How does a protein grip a surface that is partly greasy, partly charged and partly bare backbone? This site on 3-hydroxyanthranilate 3,4-dioxygenase from Jannaschia sp. combines a proline-rich loop, a helical stretch bearing hydrophobic side chains, and scattered acids and bases. A binder has to cover the nonpolar patches while finding partners for the polar groups it takes away from water.

Target sequence: MARLSAFNFKAWIDEHRHLLKPPVGNKMVYEDADLMVTVVGGPNKRTDYHDDPVEEFFYQLEGDMVLKLYDGEEFYDVPIREGEIFLLPPHMRHSPQRPQEGSVGLVIEAKRPEGAADAIEWYCFNCGNLVHRAELMLTSIVDDLPPVYQAFYASEEARTCGSCGEVHPGKEPPEGWVTL

Starting nanobody (VHH): EVQLVESGGGLVQPGGSLRLSCAASGFTLNKNNGIGWVRRAPGKGEELVAYLEFGDGSTWYADSVKGRFTISADISKNTAYLQMNSLRVEDTAVYYCARAVLAGGNFIRLDYWGQGTLVTVSS

Structure prediction before any mutation:
């Protein structure tokens, strides 16, 4: 067994900054680990909310982000400023917004318990009601998530709000979605 | 087994052109994926230079190559291409193709990488 060692995290970030921006935007720090340790850059704005069965830990290393939340009654924003941390409880619907070019965040998530499902949700920008919810057993981000996003974005029917009839824009949020 | 094999690299003078190929096997280029081209220049990190999403046919190019590079694919051959025109010395790098998937809302993830092909632009 090889000896364990630490490495310089700031140097690692500097080495990978070219991938911490669109269209890529993030990079996993450790492979084959139970903890998912991800560095996430900006700019990035998104329309989906995530229903995660485990906690998510956020730490903004450089620049600011906004975590949009929905608790089942109220939509509200949690700014997470440079140097701040935030612990998100399981099942709190959230949509991370990273409007600043050059921002760098750290996100840590636990391994999912056996049988726990993730979900991706979209809410109507006109009336706030749920437009679409896709549940999945998330075993591979690269295999399990792409069909979910592609199916929603490609289908006007799926994007039509069942409450008010407004068609969700899909991939791109409306103007003014994120303010810091 | 998922594989991507690049070819077409070499030595070229400034102003010249090269066409890189990326032959995919073990998966099919289809609406649920795309292909990205990443380069690693001496002393620099990885830079995504071009991306083609098969779901909607959209392309993306880094500002450093926009107007000079063109990404394309031949689905019947399961192969993607990068046409590189008006090459400059700063385009010297190892070029990798990678499978791209839409895995974070509007972020892509590059999950399988080829071995790379060297492009040297020098007089």
């Amino acid at each position: 067994m090889a000896r364990l060692s630490a490495f310089n995290f700031k140097a690692w970030i500097d080495e990978h900054r070219h991938l911490l921006k669109p269209p890529v935007g993030n990079k996993m720090v450790y492979e084959d680990a139970d903890l998912m340790v991800t560095v996430v850059g900006g700019p990035n704005k998104r329309t989906d909310y995530h229903d995660d069965p485990v906690e998510e830990f956020f730490y903004q290393l450089e620049g600011d982000m906004v975590l949009k939340l929905y608790d089942g009654e109220e939509f509200y924003d949690v700014p997470i400023r440079e140097g701040e941390i935030f612990l998100l409880p399981p099942h709190m619907r959230h949509s991370p917004q990273r409007p600043q070019e050059g921002s760098v965040g750290l996100v840590i998530e636990a391994k999912r318990p056996e049988g726990a499902a993730d979900a991706i949700e979209w809410y109507c920008f006109n009336c706030g009601n749920l437009v679409h919810r896709a549940e999945l057993m998330l075993t591979s981000i690269v295999d399990d998530l792409p069909p979910v996003y592609q199916a929603f974005y490609a289908s006007e029917e799926a994007r039509t709000c069942g409450s008010c009839g407004e068609v969700h824009p899909g991939k791109e949020p409306p103007e003014g979605w994120v303010t810091l | 087994e998922v594989q991507l094999v690049e070819s077409g690299g070499g030595l070229v003078q400034p102003g010249g052109s090269l066409r890189l190929s990326c032959a995919a096997s073990g998966f099919t280029l289809n609406k649920n994926n795309g292909i990205g081209w990443v380069r690693r220049a001496p002393g620099k990190g990885e830079e995504l230079v071009a991306y083609l999403e098969f779901g909607d046919g959209s392309t993306w190019y880094a500002d450093s190559v926009k107007g000079r590079f063109t990404i394309s694919a031949d689905i019947s051959k399961n192969t993607a291409y990068l046409q590189m025109n008006s090459l400059r010395v700063e385009d010297t790098a190892v070029y990798y193709c990678a499978r791209a998937v839409l895995a974070g809302g509007n972020f892509i993830r590059l999950d399988y990488w080829g071995q790379g092909t060297l492009v040297t632009v020098s007089s």

All structures and binding effects here come from evaluating computer-generated interfaces, and none is measured. Residues are numbered sequentially along each chain, not by an antibody scheme. Each variant makes replacements in the working design, the best nanobody so far, mostly in its CDR3 binding loop.

What does Leu102→Val do? This CDR3 leucine rests against the target's Tyr149 and Tyr153.

Result: Predicted binding is about the same, so leucine stays. Valine keeps the contact with target Tyr149 and trades Tyr153 for Pro146, suggesting that leucine's longer reach is dispensable.

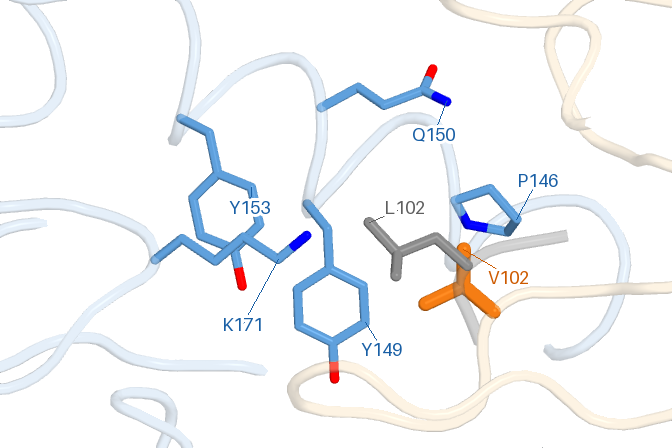
Leu102→Val near target Pro146, Tyr149 and Tyr153, with the old side chain gray, the new one orange and target residues blue. These views use one predicted model apiece and draw its polar contacts as dashes; the text follows the consensus of the predictions, so the two can differ.

How does Ala103→Tyr/Arg109→Val/Asp111→Val fare? In CDR3, Ala103 touches target Ile141, Arg109 hydrogen-bonds to target Asn26, and both Arg109 and Asp111 lie against target Val142.

Result: A slight predicted loss, and the variant is dropped. Tyr103 reaches target Leu145 and Tyr149, and Val111 still meets Val142, but Val109 only grazes Asn26. The added nonpolar contact may not repay what is given up, though no single replacement can be blamed.

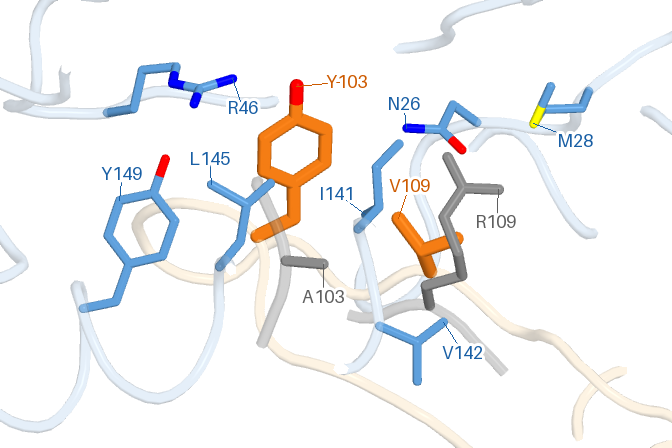
Ala103→Tyr and Arg109→Val with target Asn26, Ile141, Leu145 and Tyr149.

What comes of Val101→Asn? The binder's valine, in CDR3, sits against Val142 and Pro146 in the target's helical stretch.

Result: Predicted binding hardly moves, and the working design stands. Asparagine touches the same residues, so a purely hydrophobic side chain seems to offer no special advantage here. Binder Arg109 also loses its hydrogen bond to target Asn26.

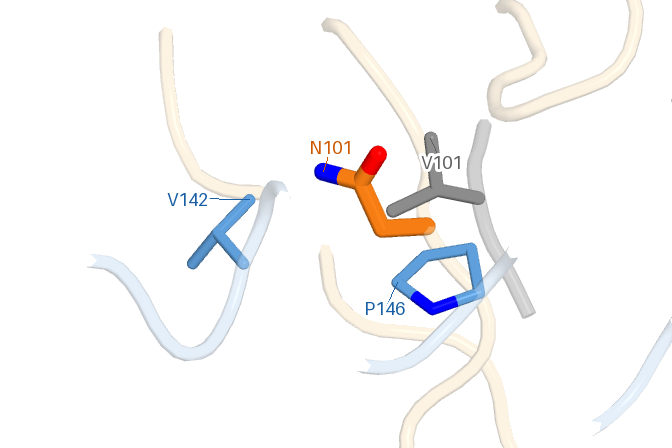
Val101→Asn beside target Val142 and Pro146.

What about Val101→Gly, which removes the side chain lying on target Val142 and Pro146?

Result: This variant is a better predicted binder and becomes the working design. Glycine scarcely meets either residue, but binder Arg99 now lies on target Val142. The backbone of binder Gly104 hydrogen-bonds to target Asn44, while binder Asn106 releases target Lys45. Less bulk, or glycine's backbone freedom, may let the surrounding loop settle more favorably.

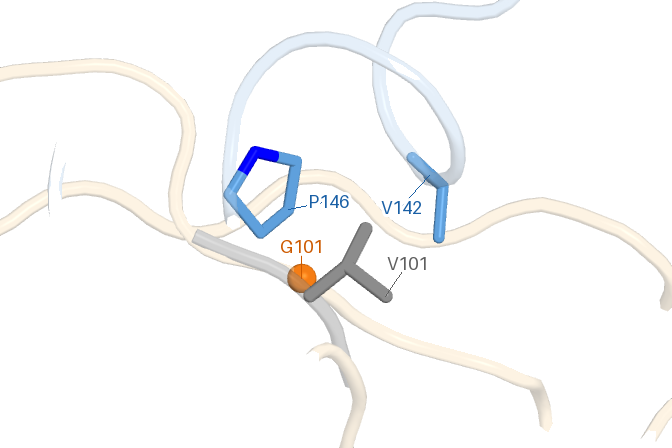
Val101→Gly beside target Val142 and Pro146.

How does the interface respond to Asn106→Trp? This CDR3 asparagine now uses its backbone to hydrogen-bond to target Asn44.

Result: There is no appreciable change in predicted binding, and asparagine is retained. Tryptophan preserves the backbone bond, spreads over target Pro43, Asn44 and Lys45, and hydrogen-bonds to target Glu172. The extra contacts bring no evident benefit, hinting that the backbone matters more here.

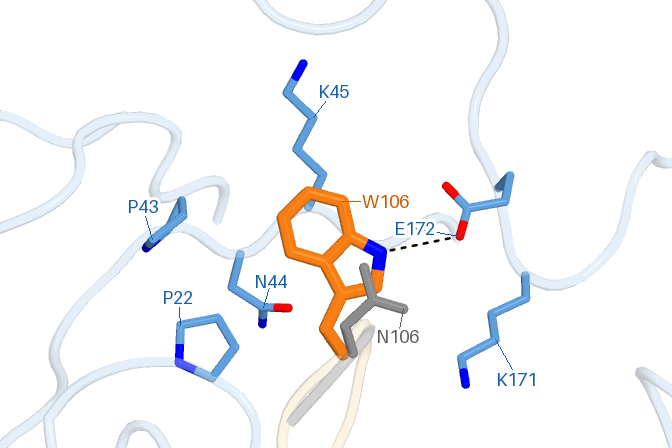
Asn106→Trp with target Pro43, Asn44, Lys45 and Glu172.

What happens with Gly105→Trp? This CDR3 glycine only brushes a polar group of target residues: Asn44, Lys45, Arg46, Asp48 and Lys171.

Result: Predicted binding is probably weaker, so glycine stays. Tryptophan lies against target Arg46, Asp48, His50, Ile120 and Tyr149, hydrogen-bonding to Asp48 and Tyr149. However, binder Gly104 switches its backbone bond from target Asn44 to Arg46. Rearranging the loop and covering charged groups may cost more than the ring earns.

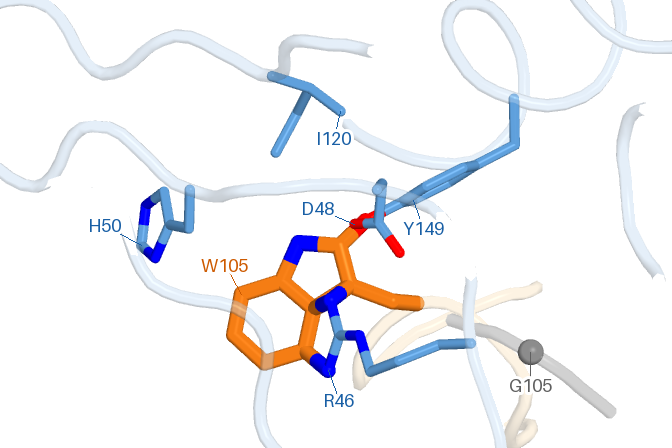
Gly105→Trp, with the old binder laid onto the new pose, among target Arg46, Asp48, His50, Ile120 and Tyr149.

Over in CDR1, what does Asn32→Val do? The asparagine leans on target Pro147.

Result: The variant is level in predicted binding and is not adopted. Valine only skims target Asp143 and Pro146, and the nanobody shifts, bringing its Asn33 onto target Pro146 and its Tyr51 onto target Pro23. These contacts may offset those lost.

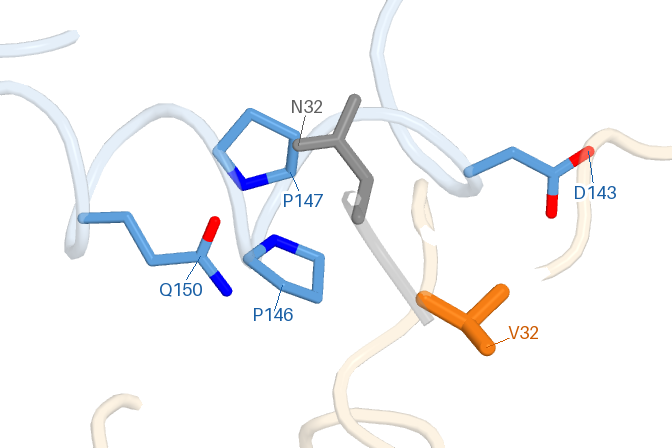
Asn32→Val near target Asp143, Pro146 and Pro147.

What follows from Glu53→Thr/Gly55→Thr/Arg109→Ala? In CDR2, Glu53 hydrogen-bonds to target Gln150, which Gly55 just brushes. Binder Arg109 bonds to target Asn26 and lies along Met28, Ile141 and Val142.

Result: Predicted binding is essentially unchanged, as is the working design. Thr53 has no lasting target contact, Thr55 grazes Gln150, and Ala109 hardly reaches Ile141 and Val142. The lost hydrogen bonds may be worth little in this setting, although opposing effects could cancel.

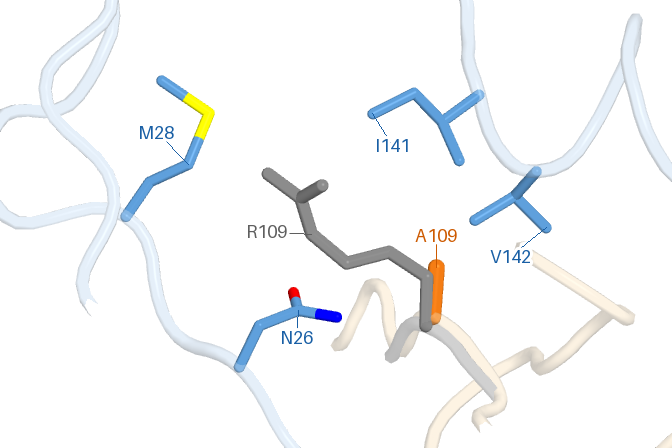
Arg109→Ala with target Asn26, Met28, Ile141 and Val142.

How does Gly101→Thr compare? The binder's glycine makes only glancing contact with target Val142 and Pro146.

Result: Threonine is predicted to impair binding and is rejected. It sits against both residues, but binder Arg99 leaves target Val142 and binder Gly104 loses its bond to target Asn44. Both contacts arrived with glycine, which supports the idea that a side chain here displaces the loop.

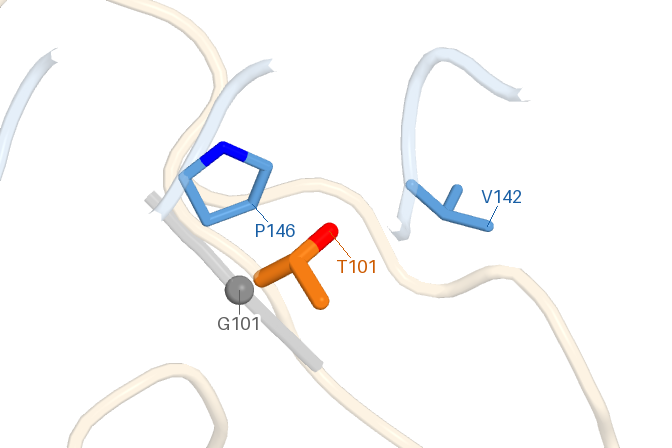
Gly101→Thr beside target Val142 and Pro146.

What is the effect of Gly101→Asp/Asn106→Asp/Phe107→Gln? Gly101 skirts target Val142 and Pro146, and the Asn106 backbone bonds to target Asn44. Phe107, also in CDR3, nestles among target loop residues Pro22, Val24, Gly25, Gly41, Pro43 and Asn44.

Result: A predicted loss, so none is kept. Neither aspartate makes much contact, while Gln107 hydrogen-bonds to the backbone of target Gly25 and touches Asn26. Binder Arg99 loses its salt bridge to target Asp143. Filling position 101 and removing the aromatic ring are both plausible causes.

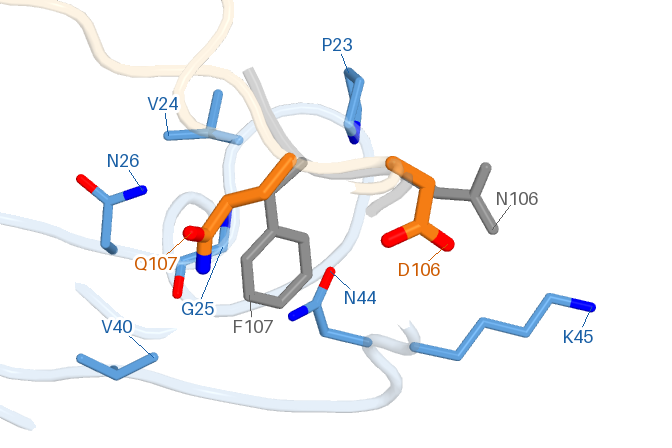
Phe107→Gln and Asn106→Asp with target Val24, Gly25, Asn26 and Asn44.

What does Leu102→Pro bring? In the working design, the leucine rests on target Pro146, Tyr149 and Gln150.

Result: Predicted binding is stronger, and proline joins the working design. It touches only target Pro146, and binder Glu53 loses its hydrogen bond to target Gln150, so contacts do not explain the gain. Proline's ring restricts the backbone and may hold the loop in a suitable shape.

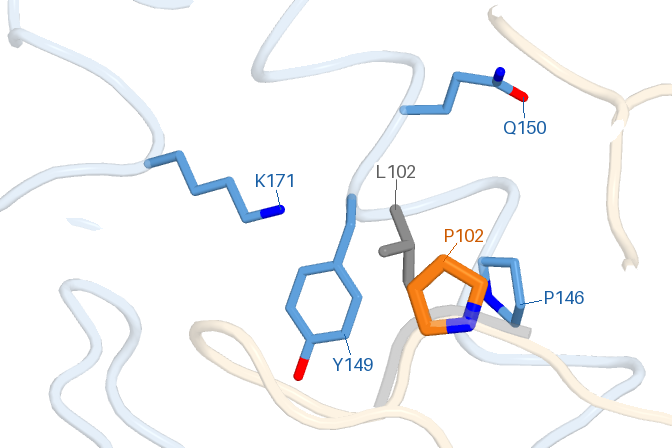
Leu102→Pro near target Pro146, Tyr149 and Gln150.

How does Phe107→Thr play out? The binder's ring lies between two target loops, meeting Pro22, Val24 and Gly25 on one side and Val40, Gly41, Pro43 and Asn44 on the other.

Result: This is a poorer predicted binder, and phenylalanine remains. Threonine reaches only target Val24 and Asn44, and is probably too small to fill the space the ring occupies.

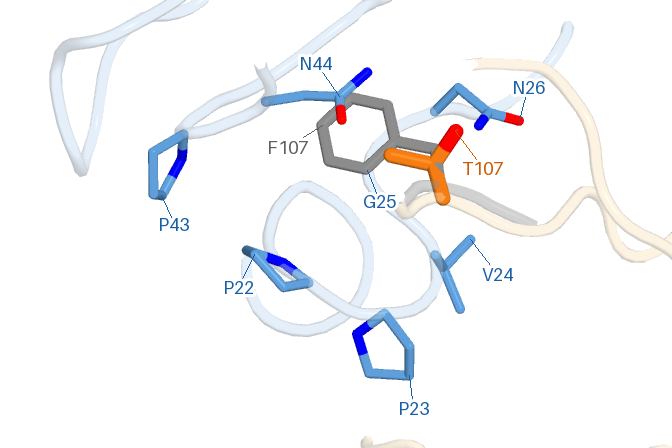
Phe107→Thr among target Pro22, Val24, Gly25, Pro43 and Asn44.

What about Pro102→Leu/Phe107→Tyr/Arg109→Tyr? Pro102 touches target Pro146, Phe107 sits between the same target loops, and Arg109 bonds to target Asn26 while contacting Ile141 and Val142.

Result: Predicted binding holds steady, and the working design is unaltered. Leu102 regains target Tyr149 and Gln150. Tyr107 hydrogen-bonds to the backbone of target Gly41, Gly42 and Pro43, and Tyr109 covers target Met28, Ile141 and Val142. Since leucine undoes an earlier predicted gain, one or both tyrosines may be compensating.

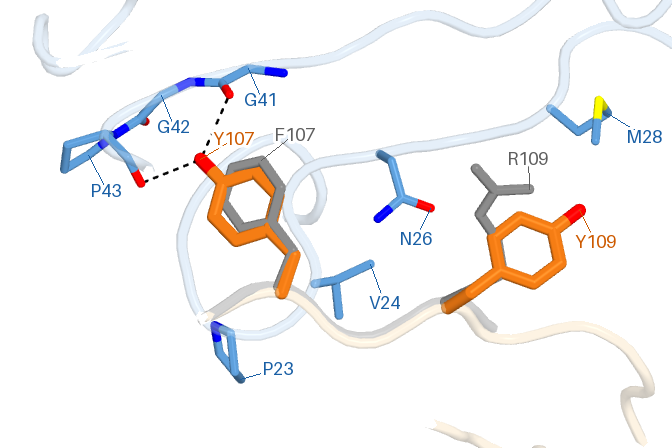
Phe107→Tyr and Arg109→Tyr with target Asn26, Met28, Gly41, Gly42 and Pro43.

Where does Pro102→Met/Gly105→Asp/Asn106→Tyr lead? Pro102 meets target Pro146, Gly105 lightly touches target Arg46 and its neighbors, and the Asn106 backbone bonds to target Asn44.

Result: A large predicted loss, and the variant is discarded. Asp105 forms a salt bridge with target Arg46 and Tyr106 bonds to the backbone of target Lys171, but Met102 scarcely reaches Pro146. Binder positions 104 and 106 both lose their backbone bonds to target Asn44. The replacements together may distort the loop more than a new charge pair can repay.

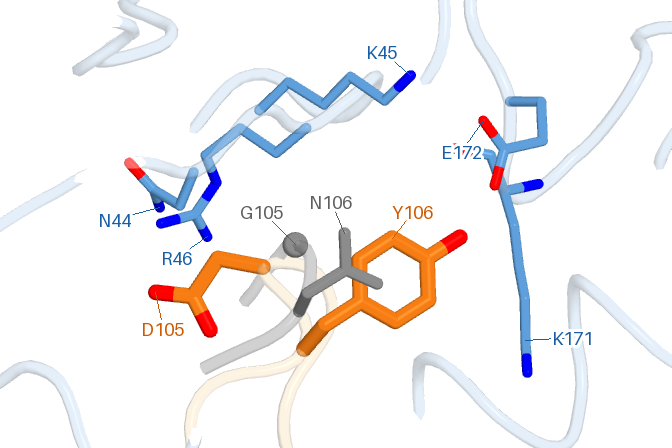
Asn106→Tyr and Gly105→Asp with target Asn44, Arg46 and Lys171.

What happens with Gly104→Tyr/Asn106→Asp/Phe107→Tyr? Gly104 and Asn106 both bond to target Asn44 through their backbones, while Phe107 fills the space around target Val24, Gly25 and Gly41.

Result: The combination is predicted to improve binding, and all three enter the working design. Tyr104 lies against target Arg46, Ile141 and Leu145. Asp106 keeps its backbone bond and adds a salt bridge to target Lys171. Tyr107 hydrogen-bonds to the backbone of target Gly41 and, through its own backbone, to Asn44. Tyrosine's nonpolar ring and polar tip may suit this mixed surface, but the credit cannot be divided.

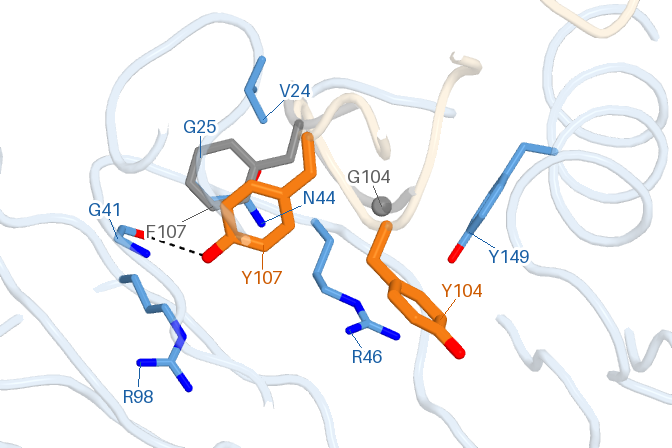
Phe107→Tyr and Gly104→Tyr with target Gly25, Gly41, Asn44 and Arg46.

What does Gly101→Val do in this altered loop? The binder's glycine now just grazes target Val142.

Result: Predicted binding is far weaker, so glycine is kept. Valine presses on target Val142, while binder Arg99 loses both that contact and its salt bridge to target Asp143. Framework Glu46 also comes close to the like-charged target Glu15. The side chain appears to act as a wedge, with effects well beyond its own position.

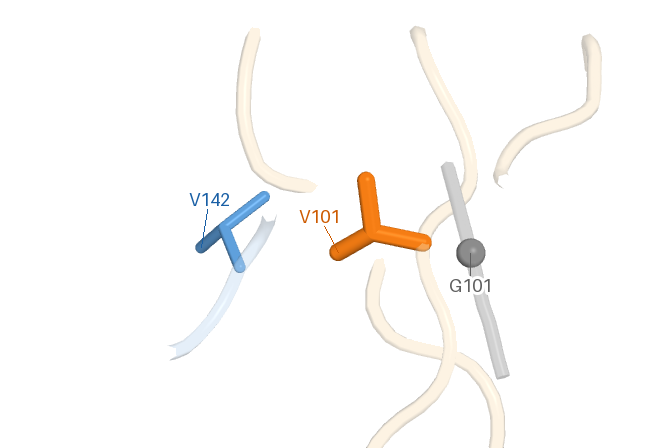
Gly101→Val beside target Val142.

How does Asp106→Leu fare? The binder's aspartate pairs with target Lys171, and its backbone bonds to target Asn44.

Result: Neither a predicted gain nor a loss, and aspartate stays. Leucine gives up the salt bridge, rests on target Lys45 and preserves the backbone bond. The charge pair therefore seems dispensable, consistent with the earlier tolerance of tryptophan here.

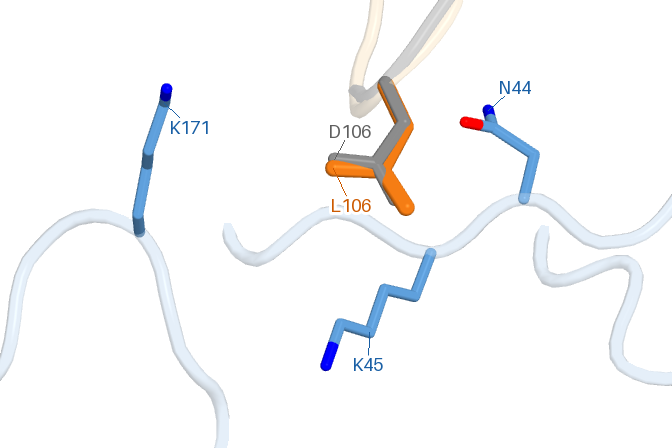
Asp106→Leu near target Asn44, Lys45 and Lys171.

What does Arg109→Val do on its own? The arginine hydrogen-bonds to target Asn26 and lies against Ile141 and Val142.

Result: The variant is a poorer predicted binder and is set aside. Valine keeps the hydrophobic contacts but loses the bond. Binder Ile108 also loses its backbone bond to target Val24, and framework Arg40 its salt bridge to target Glu15. Because alanine and tyrosine were tolerated in earlier combinations, the Asn26 bond is unlikely to be the whole explanation. Valine's branching next to the backbone may disturb its neighbors.

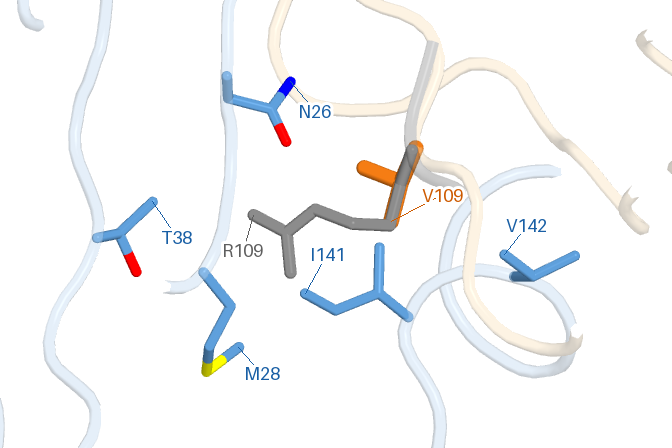
Arg109→Val with target Asn26, Met28, Ile141 and Val142.

What comes of Ile108→Leu? This CDR3 isoleucine rests on target Pro23, and its backbone hydrogen-bonds to target Asn26 and to the backbones of Pro23 and Val24.

Result: Predicted binding is much the same, and isoleucine remains. Leucine moves its side-chain contact to target Val24 but retains all those hydrogen bonds, suggesting that backbone pairing matters more than exact side-chain shape.

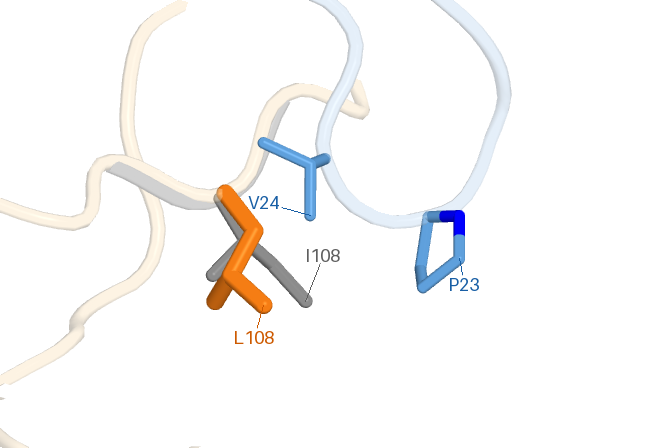
Ile108→Leu beside target Pro23 and Val24.

The best design overall carries Val101→Gly/Leu102→Pro/Gly104→Tyr/Asn106→Asp/Phe107→Tyr. It is a far better predicted binder than the starting nanobody, and its interface is modelled with confidence.

Final sequence: EVQLVESGGGLVQPGGSLRLSCAASGFTLNKNNGIGWVRRAPGKGEELVAYLEFGDGSTWYADSVKGRFTISADISKNTAYLQMNSLRVEDTAVYYCARAGPAYGDYIRLDYWGQGTLVTVSS

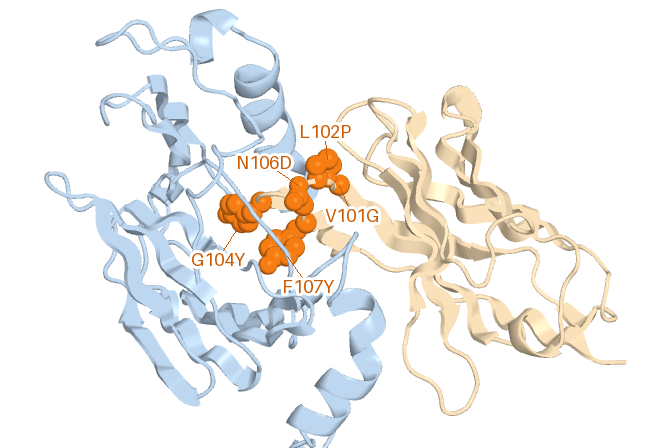
The whole final complex, with the target pale blue, the binder pale orange and side chains that differ from the start as orange spheres.

The predictions favor a CDR3 that fits closely between the target's loops and its helical stretch. In the binder, that means glycine at 101 and proline at 102, probably for the shape they allow, and an aromatic ring at 107 beside target Gly25 and Asn44. Tyrosine at 104 covers target Arg46, Ile141 and Leu145, though it is supported only as part of a combination. Binder positions 106 and 108 seem to work through their backbones, bonding to target Asn44 and the Pro23 loop respectively. Position 106 accepts varied side chains, and 108 takes isoleucine or leucine. Around this core, binder Arg99 pairs with target Asp143, while binder Leu48 and Trp60 rest on target Pro23.

The predictions disfavor a side chain at binder position 101, a small polar residue at 107, valine at 109 and, less certainly, replacing Gly105. On this target, they reward a well-seated loop more consistently than extra side-chain contacts.